# Designing a minibinder for a Bacillus phage minor head protein

A phenylalanine on one strand of the target offers an aromatic ring for a binder to lean against. That target is a phage minor head protein from Bacillus, or possibly one domain of it, and the binder is a helical miniprotein of 73 residues. Every structure and binding outcome here is computed, and none is measured.

Target sequence: EVHRVQVPARMESAEKASKHANLEKVWNSTLDLKTRAGHRKLDGKTAKNGLFVSIYGGVGPAPGHMNNAKDDINCRCTISFKVNGKMPDTRRARKGGSGAGEVIPYQTYEEWYKTIENK

Starting binder sequence: DEDIKDWFETLLDRTEWAIKNAPKEFRKLILSFAEEIIENYRRSALGYSESYRREVDEYAEKYINKFKKLANQ

This is the structural model for those sequences.
Amino acid sequence: EVHRVQVPARMESAEKASKHANLEKVWNSTLDLKTRAGHRKLDGKTAKNGLFVSIYGGVGPAPGHMNNAKDDINCRCTISFKVNGKMPDTRRARKGGSGAGEVIPYQTYEEWYKTIENK
Amino acid sequence: DEDIKDWFETLLDRTEWAIKNAPKEFRKLILSFAEEIIENYRRSALGYSESYRREVDEYAEKYINKFKKLANQ
């Protein structure tokens, strides 16, 4: 058997890993009024070393998998992706924060909230 | 329910875009991320009615199959 086991070079490959940042995980908050404040701040953030970190103390590879009840219970966030540094041009949002789903030009949660906060 | 549909449509939109734009060797990795997220949603649904859980399970099966077809092009 040829050993494919990583050596300390995994640590050095982090030093050079940017050469293969072809696919990155991105936190994709639900654009509605129910999303918890800490996850609103995670919207659009890229995972570091495959993990997200929340202000609630959770650390995990994906929404709902933060190993922390405060993050995970009733979480409706999803995952998105960045490919070669690019995001999709659009995303889904709940109209007015609580209505029907609609497709909008890409905005972070914070940007989107400003468009509806007078409702 | 509309929240269940919207959640899966969102995940589909994000995952489909990634599969179409990433090199083919990343497609199974992208699918694995989507499956992890779906499994968590199914787990969260355990605190809901049996009909709600069944609906989530039905959507999960449907969308996982869609992702597998895209990943195996």

Each design mutates the running best, initially the starting binder, and is compared with it. Mutations are always in the binder.

## D3Y, I37W and R43Q

Q: Binder D3 forms a salt bridge with target R94, I37 rests on target A62 and I79, and R43 grazes target H65. With D3Y, I37W and R43Q, is binding tightened or loosened?

A: Greatly loosened, by the look of the prediction. Y3 trades the bridge for target C75 and R76, W37 keeps only I79, and Q43 has no lasting partner. Lost charge pairing or excess bulk could be responsible.

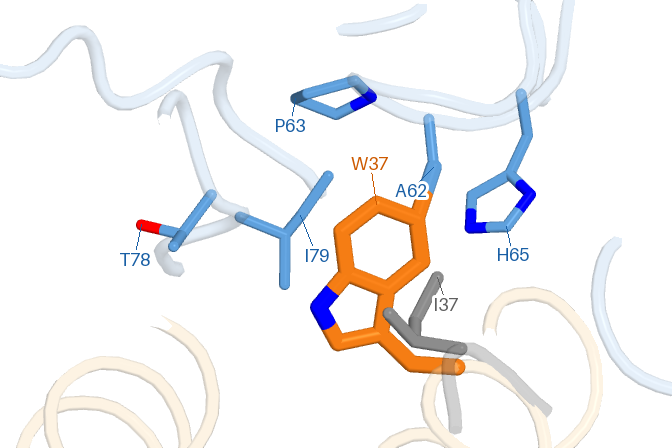
I37W near target A62 and I79, with the old binder laid onto the new pose, the old side chain gray, the new one orange and target residues blue. The close-ups each come from a single predicted structure, whose polar contacts are dashed; the text counts only contacts that most of the models share.

## D6M and E9L

Q: On helix 1, binder D6 pairs with target R92, and E9 lies against it. Give a verdict on D6M with E9L: tighter, looser or the same binding?

A: Looser, as modelled. M6 covers target R92, A93 and R94, and L9 still meets R92, but the binder shifts and loses hydrophobic contacts elsewhere. Removing both acids beside an arginine may be costly.

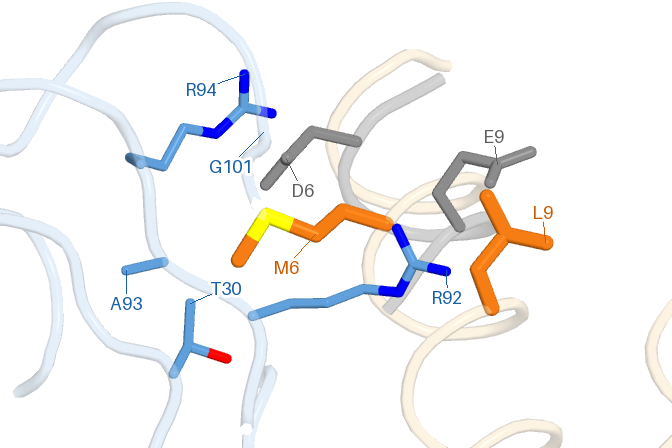
D6M and E9L beside target R92, A93 and R94.

## D6H and F33E

Q: Binder D6 pairs with target R92, while F33, on helix 2, lies against target K25 and F81. Is the D6H, F33E variant a gain, a loss or neutral?

A: A predicted gain, and the new running best. H6 spans target R92 to R94, and binder E9 takes over the R92 bridge. E33 keeps both neighbours and pairs with K25. Better charge matching may help, though neither mutation is tested alone.

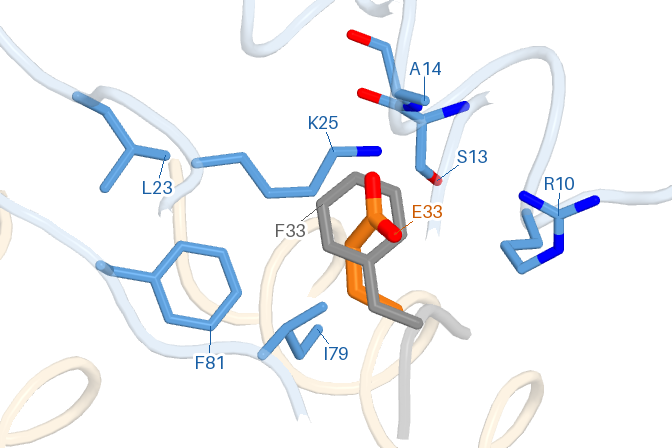
F33E near target K25 and F81.

## E9Y and I30N

Q: Binder E9 bridges to target R92, and I30 nestles against target L23 and F81. Is complex formation favoured or disfavoured by E9Y with I30N?

A: Strongly disfavoured in the prediction, which cannot place the binder reliably. There are no trustworthy contacts to read, but a polar asparagine is probably a poor partner for that hydrophobic patch.

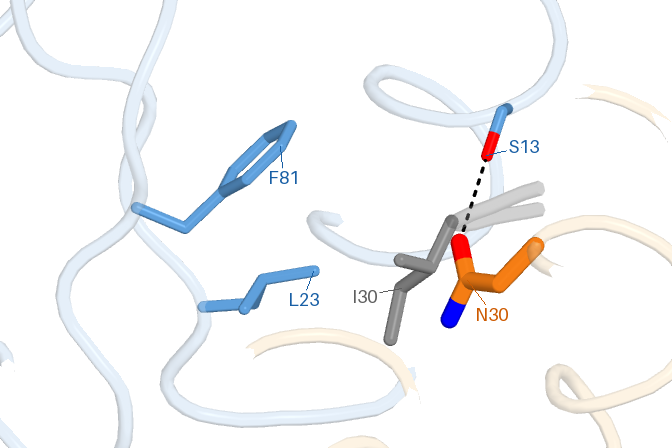
I30N with target L23 and F81.

## I37Q

Q: Binder I37 now touches target P63 and T78. Does I37Q undermine what the running best does well?

A: No, it builds on it in the prediction and becomes the running best. Q37 lies against target T78 and I79 and hydrogen-bonds to the I79 backbone. Its amide probably satisfies a strand edge, which isoleucine cannot do.

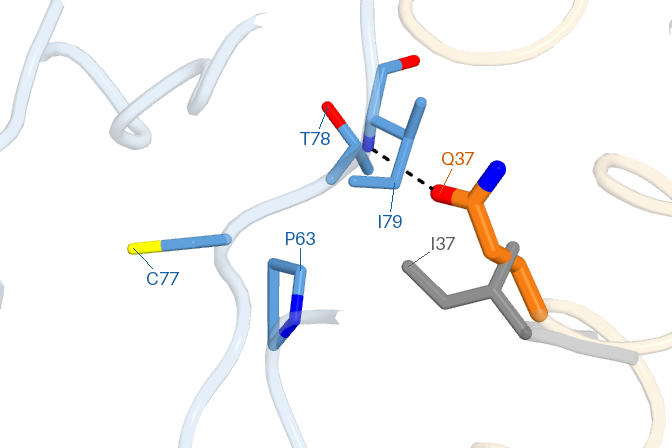
I37Q beside target T78 and I79.

## E2D and L29I

Q: Binder E2 contacts target R94, A100 and the G101 backbone, while L29 brushes target L23. Do E2D and L29I tighten or loosen binding?

A: Seemingly neither, as computed, so the running best stands. The shorter D2 just reaches R94, and I29 makes no persistent contact. These peripheral contacts appear dispensable.

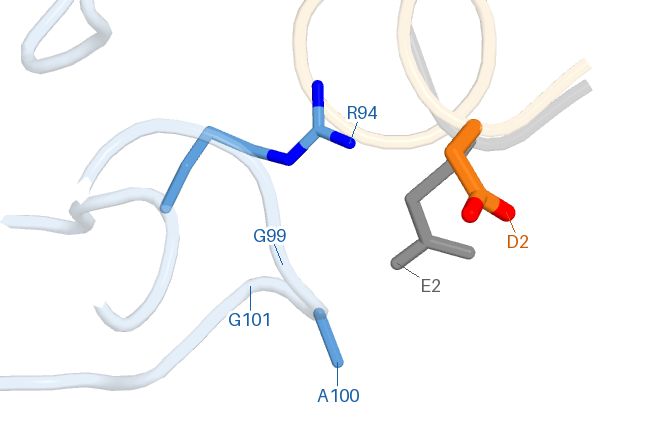
E2D near target R94, A100 and G101.

## L11F

Q: Binder L11, on helix 1, has no regular target partner. What is the verdict on L11F: tighter, looser or the same?

A: Looser, the model predicts. F11 reaches target T78, but binder R14 loses its hold on target S80 and the T90 backbone. The larger ring may disturb its neighbours more than the added contact repays.

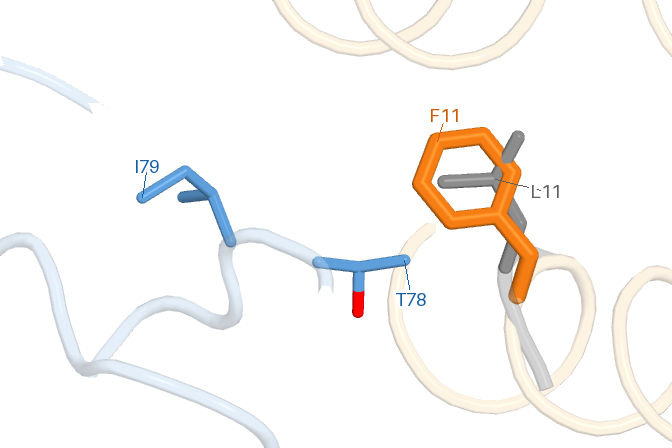
L11F near target T78 and I79.

## E25Q

Q: Binder E25, on helix 2, stays clear of the target. Label E25Q as gain, loss or neutral.

A: Neutral in the prediction, and not kept. Q25 also stays clear, so this charge probably matters little to the interface.

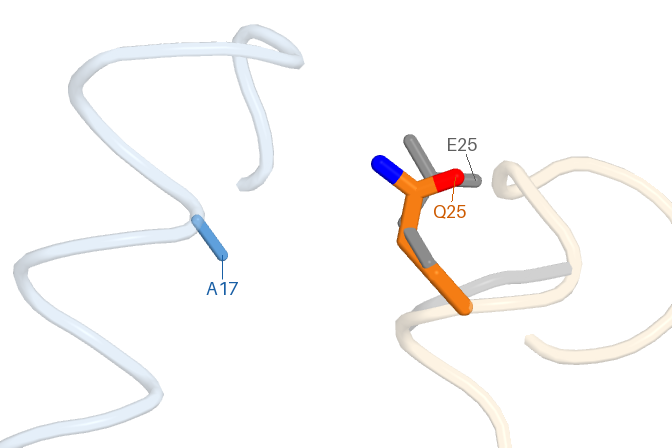
E25Q with target A17.

## E9Y and R43H

Q: Binder E9 pairs with target R92, and R43 skims target H65. Do E9Y and R43H favour or disfavour the complex?

A: Neither; predicted formation is about unchanged, and the running best stays. Y9 lies on R92 without a salt bridge, and H43 loses touch. Tolerance of tyrosine here points to I30N as the likelier cause of the earlier setback.

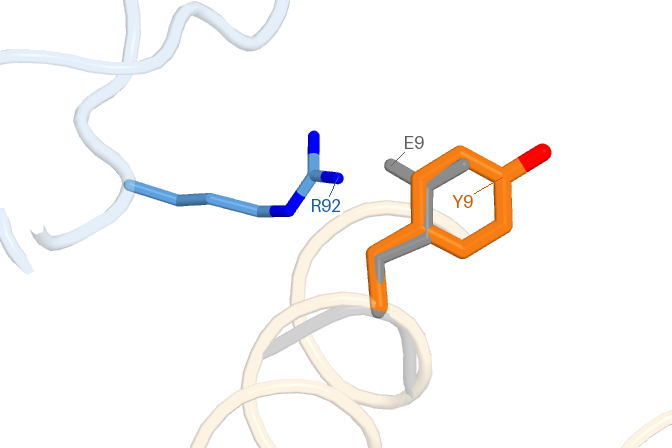
E9Y beside target R92.

## E9D

Q: Binder E9 reaches target R92 with both its carbon chain and its charge. Does E9D undermine the running best?

A: No, it keeps pace in the model, without replacing it. D9 touches R92 but forms no bridge, again suggesting that this pairing is optional.

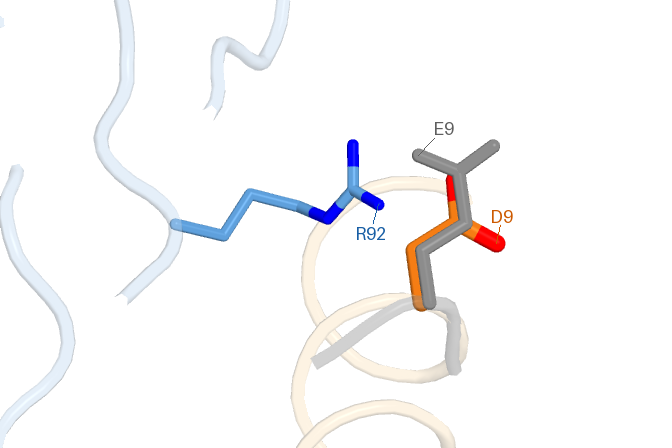
E9D beside target R92.

## E25D, F26I and I30W

Q: Binder E25 has no partner, F26 touches target A21 and L23, and I30 touches target L23 and F81. With E25D, F26I and I30W, is binding tightened or loosened?

A: Loosened a great deal, by the look of the model. D25 grazes target H20, I26 moves to target A17, and W30 keeps the old partners. The binder shifts, and its A18 leaves target F81, perhaps because tryptophan overfills the patch.

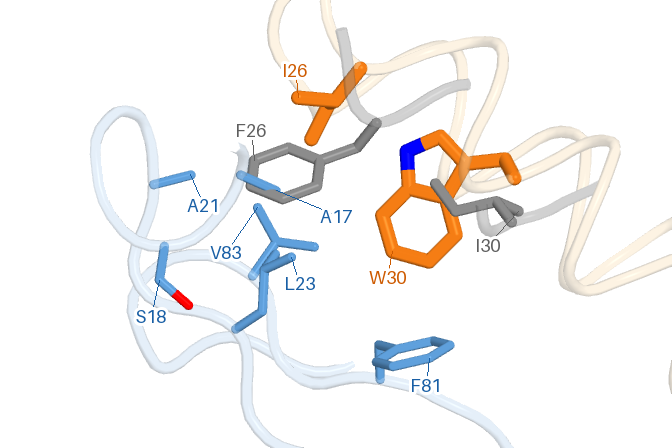
F26I and I30W near target A17, L23 and F81.

## W17L and F26V

Q: Binder W17 spreads over target V83, K86, M87 and P88, and F26 meets target A21 and L23. Is binding tighter, looser or the same with W17L and F26V?

A: Far looser, as predicted. L17 retains only P88, and V26 touches target H20 instead. Shrinking both aromatics probably uncovers too much hydrophobic surface, though their shares cannot be separated.

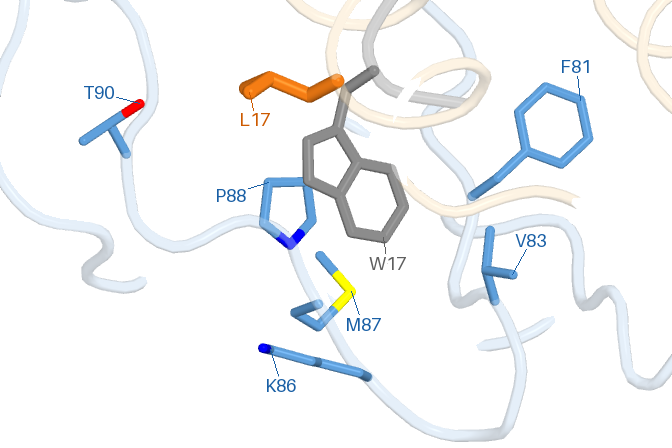
W17L near target V83, K86, M87 and P88.

## R14F, Q37Y and N40S

Q: Binder R14 contacts target S80, P88, T90 and R91, Q37 bonds to the target I79 backbone, and N40 touches target H65. Is the R14F, Q37Y, N40S variant a gain, loss or neutral?

A: A computed loss. F14 packs widely, reaching target N28 and Y106, but gives up the T90 hydrogen bond. Y37 bonds to the target P63 backbone instead, S40 falls short, and the binder shifts. Added bulk seems a poor substitute for these polar contacts.

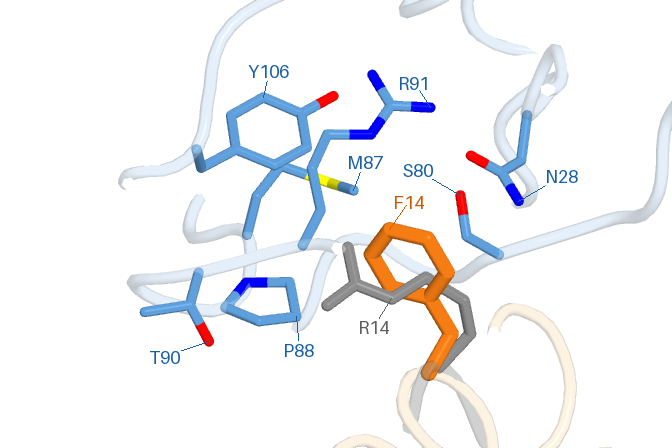
R14F among target N28, S80, P88, R91 and Y106.

## D3E, R14Q and S44Q

Q: Binder D3 bridges to target K34 and R94 but sits near the like-charged target D32. R14 contacts target S80, P88, T90 and R91, and S44 has no partner. Is the complex favoured or disfavoured by D3E, R14Q and S44Q?

A: Favoured in the prediction, making this the running best. E3 escapes D32 and pairs with target K34 and R76, while binder D1 picks up K34 and R94. Q14 hydrogen-bonds to target N28, T78 and the I79 backbone, and Q44 to R76 and the target N74 backbone. The richer polar network is a plausible cause, with credit belonging to the set.

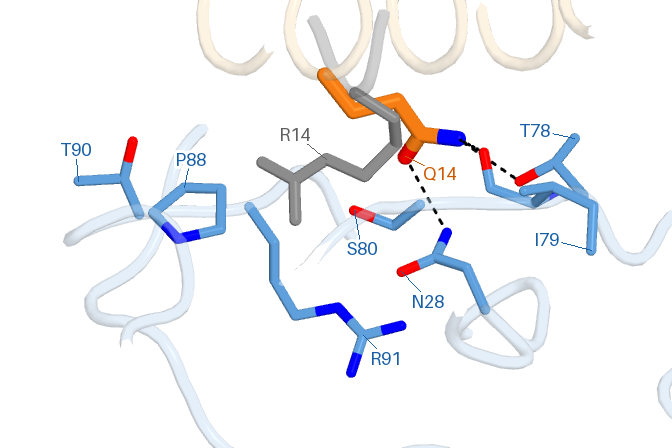
R14Q near target N28, T78, I79 and S80.

## W7M, K20R and N65R

Q: Binder W7 lies on target R76 and T78 and bonds to the R76 backbone, while K20 and N65 have no partners. Do W7M, K20R and N65R undermine the running best?

A: Yes, they are predicted to. M7 keeps only the packing against R76, binder Q14 loses its bonds to target T78 and I79, and neither new arginine engages. The missing indole, both a broad surface and a hydrogen-bond donor, is the likeliest reason.

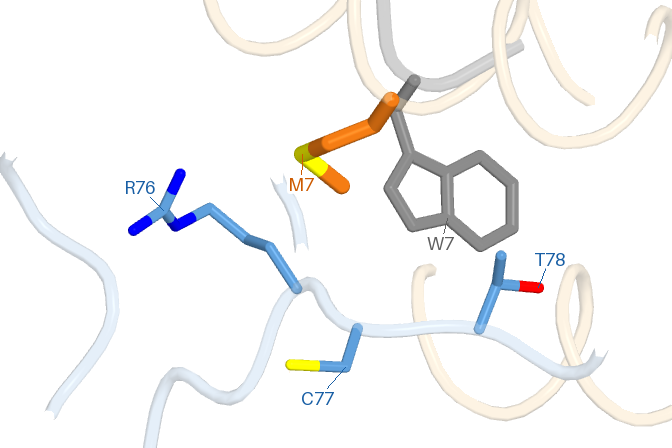
W7M beside target R76 and T78.

## Y48K

Q: Binder Y48, in a loop, hydrogen-bonds to target N74 and R76. Does Y48K tighten or loosen binding?

A: Seemingly neither in the model, and it is not adopted. K48 keeps the N74 bond, which may be enough at this edge.

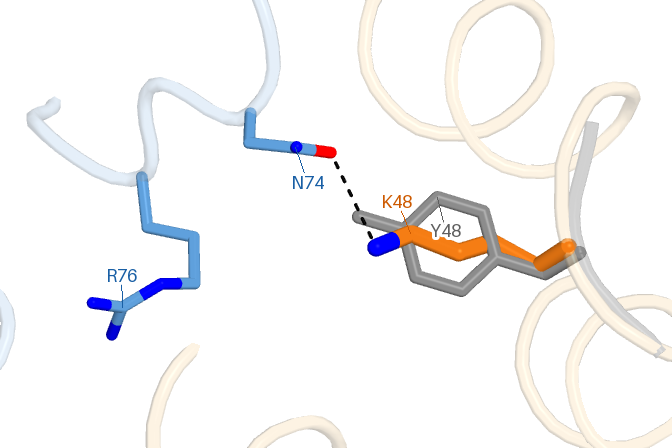
Y48K near target N74 and R76.

## H6N, W7M and Q14R

Q: Binder H6 covers target R92 to R94, W7 holds target R76 and T78, and Q14 bonds to target N28, T78 and I79. Give a verdict on H6N, W7M and Q14R: tighter, looser or the same?

A: Much looser, as computed. N6 keeps only R94 and M7 only R76. R14 bonds to target N28 and S80 but leaves T78 and I79 and brings its charge near target R91. Several weakened contacts along helix 1 probably add up.

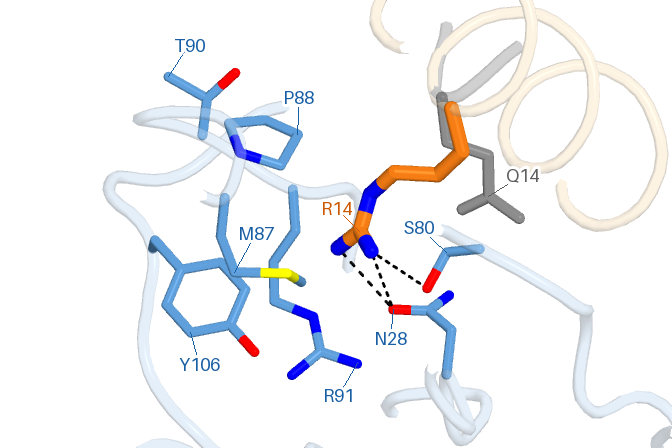
Q14R near target N28, S80, P88 and R91.

## F26L, Y48K and E58R

Q: Binder F26 now touches target H20 and L23, Y48 bonds to target N74 and R76, and E58 has no partner. Label F26L, Y48K and E58R together as gain, loss or neutral.

A: Neutral by prediction, leaving the running best in place. L26 keeps L23, K48 keeps N74 despite nearing the positive R76, and R58 stays away. Leucine may suffice because it still reaches target L23, unlike isoleucine or valine earlier.

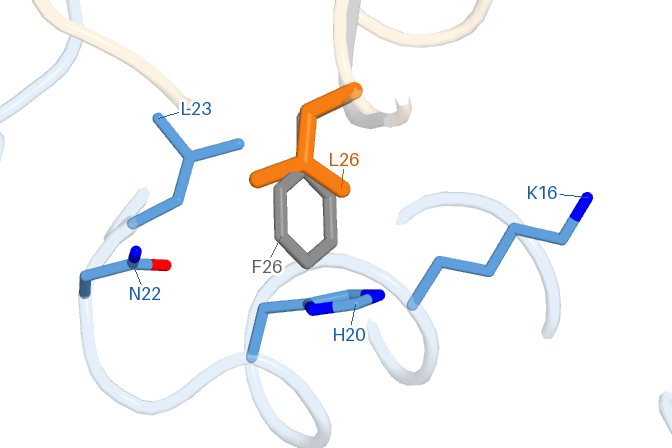
F26L near target H20 and L23.

## Y41H

Q: Binder Y41, on helix 2, lies against target R76 and hydrogen-bonds to it. Is complex formation favoured or disfavoured by Y41H?

A: Neither, as modelled, so it is not kept. H41 only skims R76, whose other binder partners may make up the difference.

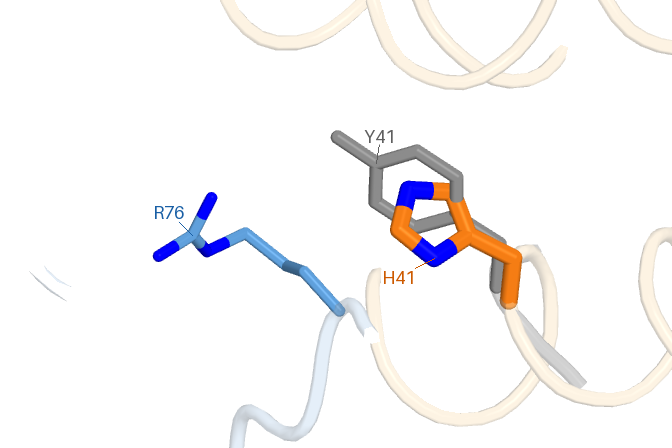
Y41H beside target R76.

## What this target wants

The best design overall carries D3E, D6H, R14Q, F33E, I37Q and S44Q. It is predicted to bind far better than the start, with a confidently modelled interface.

Final binder sequence: DEEIKHWFETLLDQTEWAIKNAPKEFRKLILSEAEEQIENYRRQALGYSESYRREVDEYAEKYINKFKKLANQ

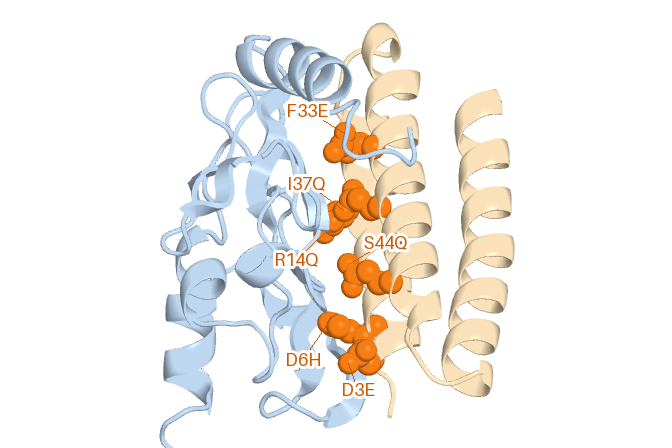
The whole final complex, with the target pale blue, the binder pale orange and side chains that differ from the start as orange spheres.

The predictions favour a hydrophobic patch beside a polar network. On the hydrophobic side, they favour binder W17 across target V83 to P88, I30 against target L23 and F81, and phenylalanine or leucine at binder position 26. Binder E33 ends up against target I79 and F81, without its earlier bridge to target K25.

On the polar side, they favour glutamines at binder positions 14 and 37, both bonding to the target I79 backbone; only I37Q shows its benefit alone. Target R76 suits binder W7, supported by E3 and Q44, while target R92 to R94 suits binder H6 with acids nearby. Binder positions 2, 9, 25, 29, 41, 43 and 48 tolerate the changes seen in neutral designs.

The predictions disfavour phenylalanine at binder position 11. Judging from combined mutations, they also argue against shrinking the binder's W7 or W17, putting asparagine or tryptophan at its position 30, placing large aromatics at 37, and making both 6 and 9 hydrophobic.